# Designing a nanobody against a Brevibacillus DUF1292 protein

Target, a DUF1292 domain-containing protein from Brevibacillus: MKFYELHDPYYALIKAPDKNEAIKVYTEHVADDDGTLHEEIREVDRDYALVSFSKGSTEDNEKVPIKEILDDFTKDGSAVLLISRELL

Starting nanobody (both chains are numbered sequentially): EVQLVESGGGLVQAGGSLRLSCAASGFTSLGLLDTWYRQAPGKEREWVAAINFYRRTDYADSVKGRFTISRDNSKNTVYLQMNSLKPEDTAVYYCNVLSRTAREGIIDYWGQGTQVTVSS

In silico complex, binder last:
Amino acid sequence: MKFYELHDPYYALIKAPDKNEAIKVYTEHVADDDGTLHEEIREVDRDYALVSFSKGSTEDNEKVPIKEILDDFTKDGSAVLLISRELL
Amino acid sequence: EVQLVESGGGLVQAGGSLRLSCAASGFTSLGLLDTWYRQAPGKEREWVAAINFYRRTDYADSVKGRFTISRDNSKNTVYLQMNSLKPEDTAVYYCNVLSRTAREGIIDYWGQGTQVTVSS
């Protein structure tokens, strides 16, 4: 499983097996493809993704157990791990 | 098709506990906010508790300290742990799931409700 960031039009951190699936997940849940997503998407290292996810997950609730963060991070399947709070 | 199924309601003595569950099936949309509401006979529907995408929780004053909302993402299930129950908590409890898709924007879904009855 790989990890991807997109910043525009809205930030998301996505867990997916490949770039095409990451774009599909983004366009399904975050925003339509304006024709630029394929060029703007960036694969990120697993360590970077885990740290980013942990910081984002605890920003609003510092008491989220580390085990729950790890379980969400490591479970099978594609997922949006972080999403811009503007969309909440 | 998205379906929400509440369970865990029933009859309980005052001071007792119940755990409600709201399980989502057919759900492929991103869950933004999960909320429990309740409606007692002859009263308007009342907001009870909420948990958002980042697990931030909030509670109505009437239940704060007694109820705990939580979520298990692996089961697509939201829970309401109700402790120190009072007759005033008697109501039908509903779950509401707020979802987002890029195409349709924000859509909410409702469960059918589960009855909670607290006897004195």

Everything said here about structure and binding comes from computational prediction, not measurement.

## 1. Y54M

Y54M, in the binder's CDR2, is predicted to bind far more weakly than the starting design. The tyrosine lies against target G56, L82, R85 and L88 and hydrogen-bonds to the backbone of I83. Methionine keeps some hydrophobic bulk but offers neither a flat ring nor a hydroxyl, which may be why the variant cannot be placed reliably on the target.

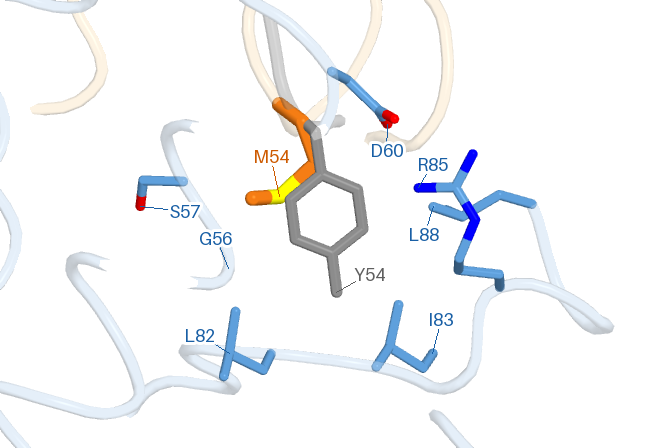
Y54M near target G56, L82, I83, R85 and L88, with the old side chain gray, the new one orange and target residues blue. Only one of the repeated predictions is pictured each time, with dashes for its possible hydrogen bonds; the text follows the consensus of the predictions, so the two can differ.

## 2. T28S/S29A/L32K/R55Y

T28S/S29A/L32K/R55Y ranks lower than the start, and its binding mode is uncertain. In the original CDR1, T28 makes a backbone hydrogen bond to target H29, S29 grazes that histidine, and L32 rests on target L88. In CDR2, R55 touches target V64, bonds through its backbone to N61 and forms salt bridges with E68 and D72. Removing that charge, or putting lysine against a leucine, could each be costly, but the effects cannot be separated.

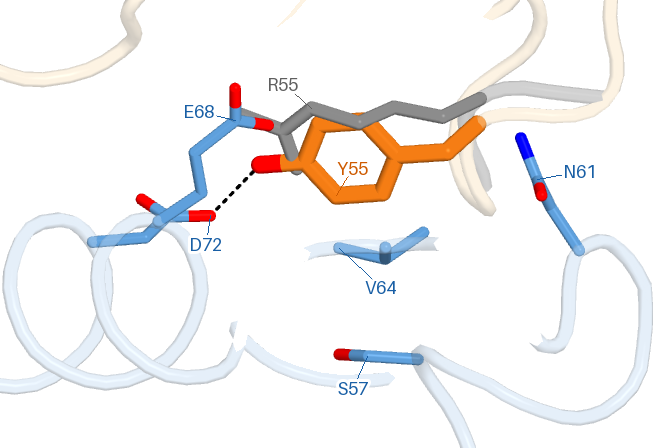
R55Y with target S57, N61, V64, E68 and D72.

## 3. Y54F

With Y54F, predicted binding is reduced, and the variant has no dependable placement. Phenylalanine keeps the ring and removes only the hydroxyl, so the hydrogen bond to the target's I83 backbone probably matters. The penalty is milder than with methionine, suggesting that the ring contributes too.

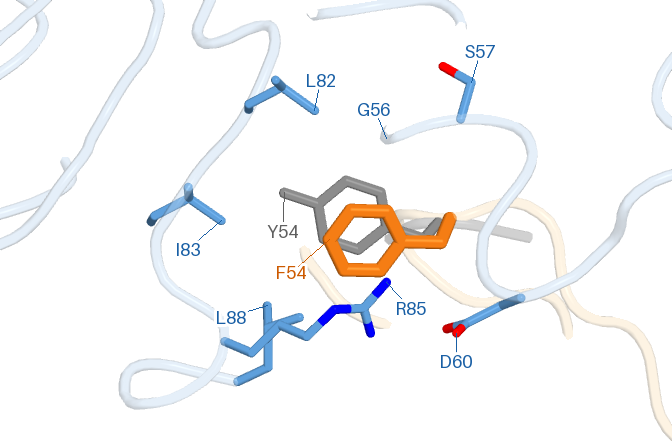
Y54F with target G56, L82, I83, R85 and L88.

## 4. T28Y

T28Y scores above the start and becomes the best design so far. The binder's threonine offered a backbone hydrogen bond to target H29, whereas the tyrosine lies against V25, H29 and S78. The larger side chain seems to pay off by covering surface that threonine cannot reach.

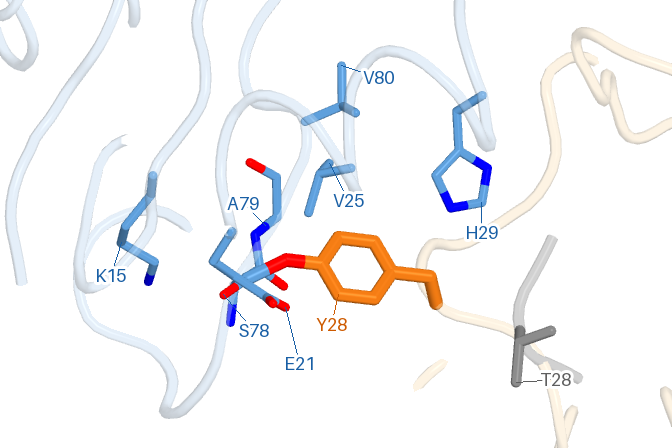
T28Y with target V25, H29, S78 and their neighbors.

## 5. Y54S

Y54S, added to the Y28 design, is expected to be a much weaker binder. Serine has a hydroxyl, but is presumably too short to reach the target's I83 backbone or fill the space beside L82 and L88. No convincing complex emerges, and a hydroxyl alone appears insufficient.

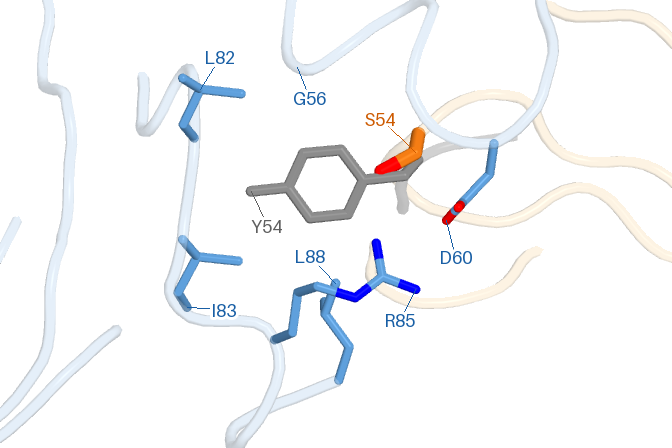
Y54S with target G56, L82, I83, R85 and L88.

## 6. R100Y

In CDR3, R100Y ranks far below the best design so far. The binder's arginine lies against target L87, while the tyrosine variant finds no clear position on the target. A rigid ring may be a poor substitute for a long, flexible chain with a charged tip.

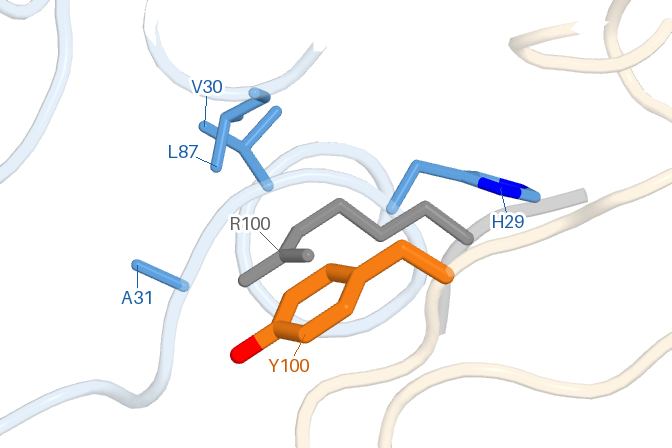
R100Y with target H29, V30, A31 and L87.

## 7. T101R

T101R leaves predicted binding essentially unchanged and is not kept. The binder's threonine only brushes target E28, and arginine does the same. A positive charge near a glutamate looks attractive, but no steady salt bridge forms.

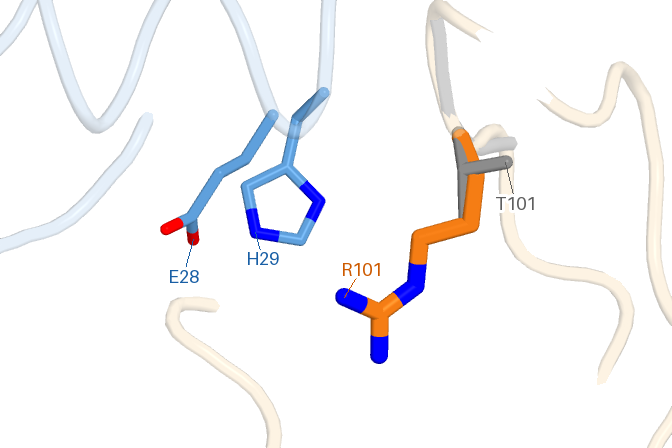
T101R with target E28 and H29.

## 8. R100P

Predicted binding is sharply reduced by R100P, and the variant's placement is unresolved. Proline removes the long side chain that meets target L87 and also restricts the CDR3 backbone. Since tyrosine does poorly too, losing the arginine itself is the simplest explanation.

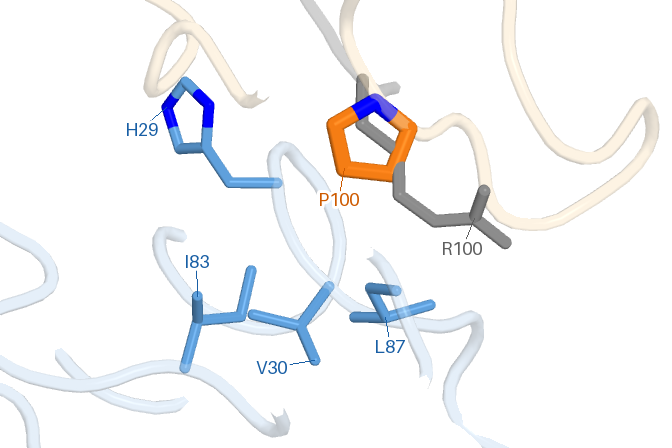
R100P with target H29, V30, I83 and L87.

## 9. Y28T/Y54I/T57I/R103S

Y28T/Y54I/T57I/R103S scores far below the best design so far, without a trustworthy model of the complex. On the binder, T57 has no lasting target contact and R103 only skims target D32, but both tyrosines are well engaged. Y54I fits the earlier losses at that position, although giving up Y28's contacts with target V25, H29 and S78 may add to the cost.

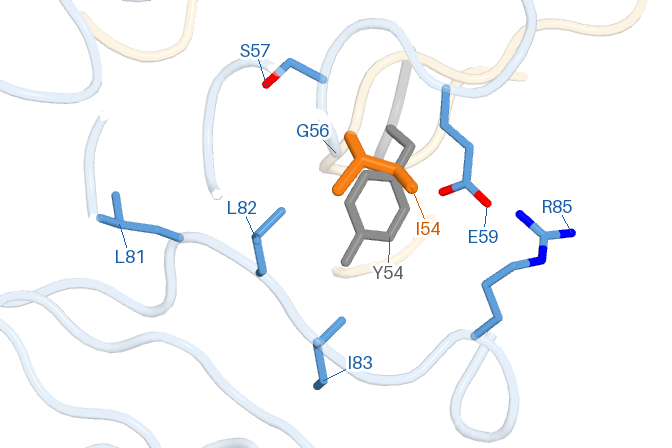
Y54I with target G56, L81, L82, I83 and R85.

## 10. R55L

R55L is predicted to bind much more weakly, and where it would sit is unclear. Leucine could in principle keep the hydrophobic contact with target V64, but it cannot pair with E68 and D72. This single change suggests that the acidic patch needs a positive partner.

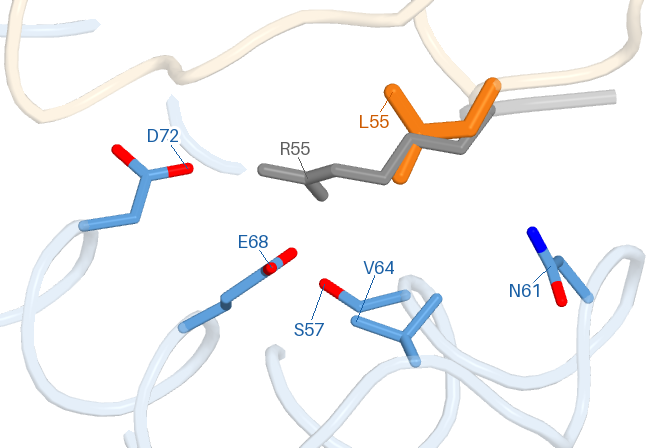
R55L with target V64, E68, D72 and their neighbors.

## 11. S29P/Y54H/R55F/T101P

The combination S29P/Y54H/R55F/T101P ranks much lower and yields no reliable binding mode. Binder S29 and T101 make little or no target contact, though prolines could reshape their loops. The likelier causes lie in CDR2, where histidine is shorter than the tyrosine that reaches target I83, and phenylalanine has no charge for E68 and D72. Neither is tested alone here.

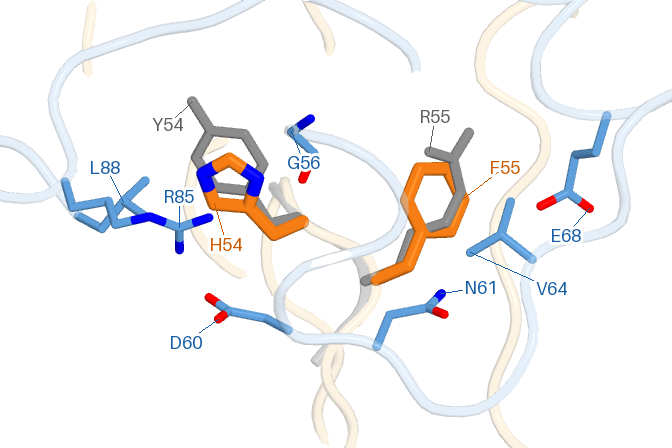
Y54H and R55F, with the variant laid onto the earlier design's pose, near target G56, V64, E68, R85 and L88.

## 12. Y28T/G31P/L98Q/R103K

Y28T/G31P/L98Q/R103K is expected to be a stronger binder and replaces the best design so far. The contacts do not explain why. Binder position 28 gives up its tyrosine packing and now only grazes target H29, positions 31 and 98 make no steady contact before or after, and K103 skims target D32 as arginine did. Proline might stiffen CDR1 in a useful shape, but no single change can be credited.

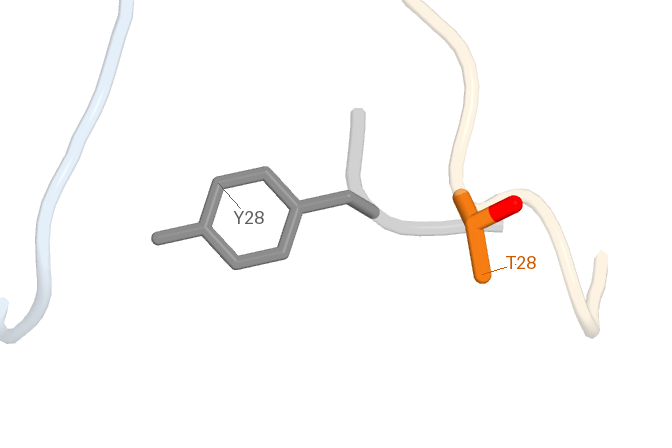
Y28T, with the old binder laid onto the new pose and no target residue close enough to draw.

## 13. T28S/L32I/Y54D/R56H

T28S/L32I/Y54D/R56H scores far below this new design and cannot be positioned with confidence. Binder T28 and R56 only lightly touch target H29 and D60, respectively, while L32 rests on target L88. Y54D is the leading suspect, because it puts a short, charged side chain where a ring met target L82 and L88. The other changes may contribute.

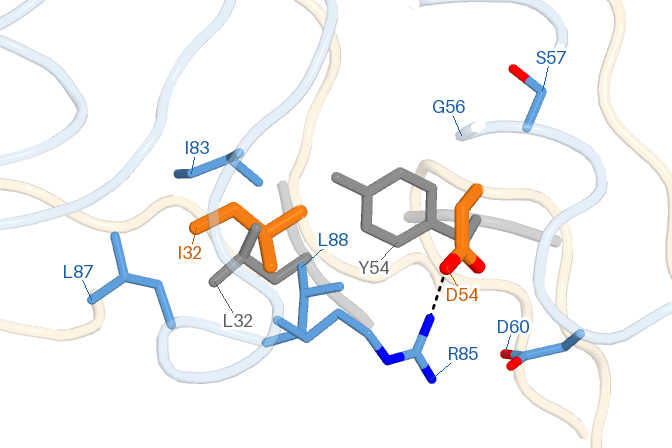
Y54D and L32I with target G56, I83, R85, L87 and L88.

## 14. R100P

R100P, now on the design from variant 12, is again predicted to bind far more weakly. Here the binder's arginine hydrogen-bonds to the backbone of target H29 and V30 as well as lying against L87. Proline only touches H29.

The effect spreads across the interface. Binder L30 loses target H29 and V80, and R55 loses its backbone bond to N61. New contacts, from binder T28 to H29, S29 to V80 and F53 to L82, evidently do not compensate. Arginine's reach and hydrogen-bond donors appear to hold this part of the complex in register.

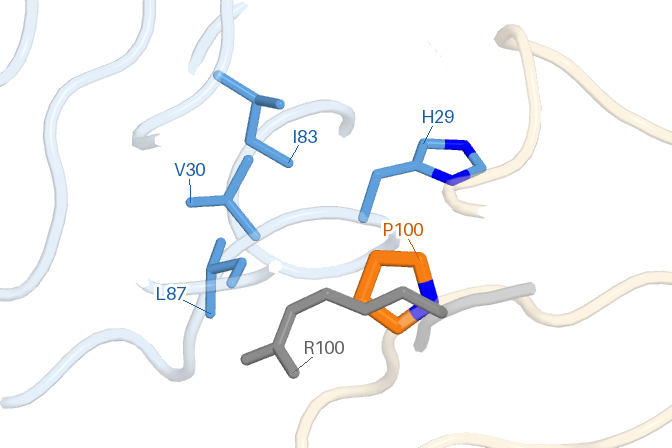
R100P with target H29, V30, I83 and L87.

## 15. L33E

Predicted binding improves with L33E, which is carried forward. Neither leucine nor glutamate at this CDR1 position makes steady contact with the target, so direct contacts do not account for the gain. An indirect effect on loop shape or local charge is possible.

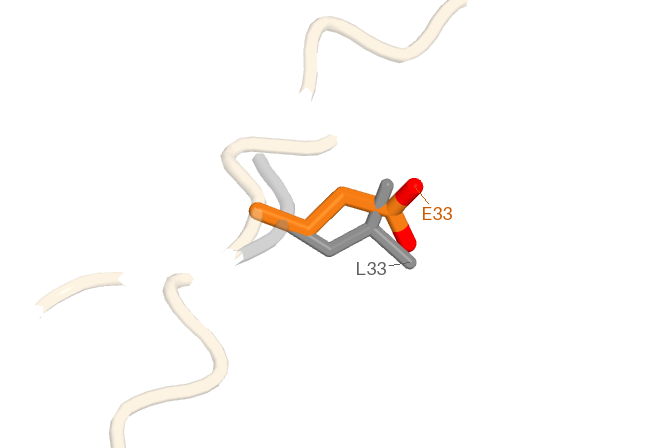
L33E, with no target residue close enough to draw.

## 16. L30F

L30F ranks far lower than the best design so far. The binder's leucine touches both target H29 and V80, whereas phenylalanine keeps only V80. Both side chains are hydrophobic, so the problem is probably shape, with the broad ring unable to settle where the smaller, branched leucine fits.

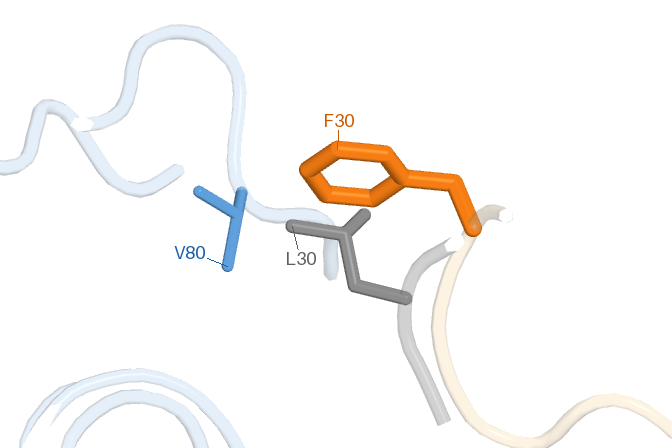
L30F near target V80, with the old binder laid onto the new pose.

## 17. L32M/F53R/R100K/A102P

L32M/F53R/R100K/A102P is expected to be a much weaker binder, and it docks differently. Binder F53 had covered the target strand from V80 to I83, while R53 instead hydrogen-bonds to S57 and touches V64. M32 loses target L88, and K100 keeps none of the arginine's contacts.

Binder A102 had touched target A31 and formed a backbone-to-backbone hydrogen bond with E28. Proline, which has no amide hydrogen, lies instead against target Y10, V30, I83 and L87. With so much altered, the loss cannot be assigned to one change.

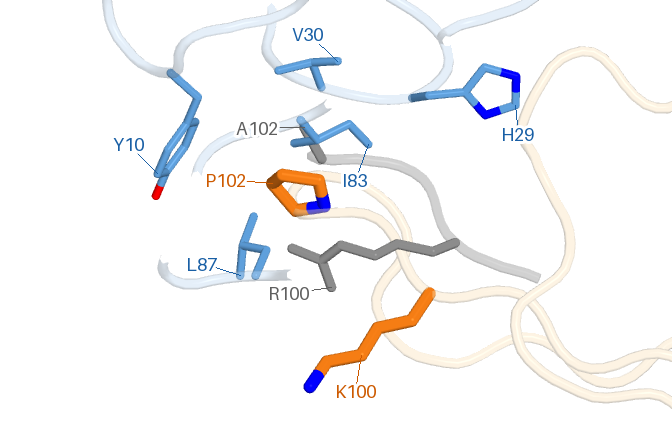
A102P and R100K, with the old binder laid onto the new pose, near target Y10, H29, V30, I83 and L87.

## What the predictions favor

The best design overall is variant 15, which differs from the start by G31P/L33E/L98Q/R103K. It ranks far above the start, and its interface is predicted with confidence.

Final sequence: EVQLVESGGGLVQAGGSLRLSCAASGFTSLPLEDTWYRQAPGKEREWVAAINFYRRTDYADSVKGRFTISRDNSKNTVYLQMNSLKPEDTAVYYCNVQSRTAKEGIIDYWGQGTQVTVSS

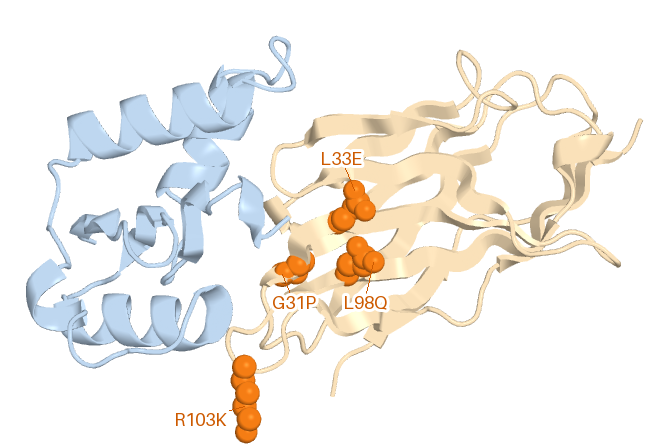
The final complex, with the target pale blue, the binder pale orange and side chains that differ from the start shown as orange spheres.

The predictions favor a CDR2 that matches both the hydrophobic and the acidic surfaces of this target. Binder F53 covers target V80 to I83, and Y54 supplies a ring for G56, L82, R85 and L88 and a hydroxyl for the I83 backbone. Position 55 favors arginine, which pairs with target E68 and D72. Nearby, binder R56 touches target D60, and framework N73 hydrogen-bonds to D72 and K75.

In CDR1, the modelled interface favors leucine at 30, against target H29 and V80, and retains L32 against L88. In CDR3, it favors R100 for the target's H29 and V30 backbone and L87, and retains a small A102 that bonds to the E28 backbone. The cases for binder L32, F53 and A102 are less certain, since they change only in combination, and R56 and N73 are likewise not tested alone.

The predictions argue against replacing binder Y54, removing the charge at 55, putting a ring at 30, or using tyrosine or proline at 100. Room to improve appears at the edges, as with tyrosine at 28 or glutamate at 33. None of the changes in the final design makes a steady target contact, so the predictions favor preserving the central contacts and varying the residues around them.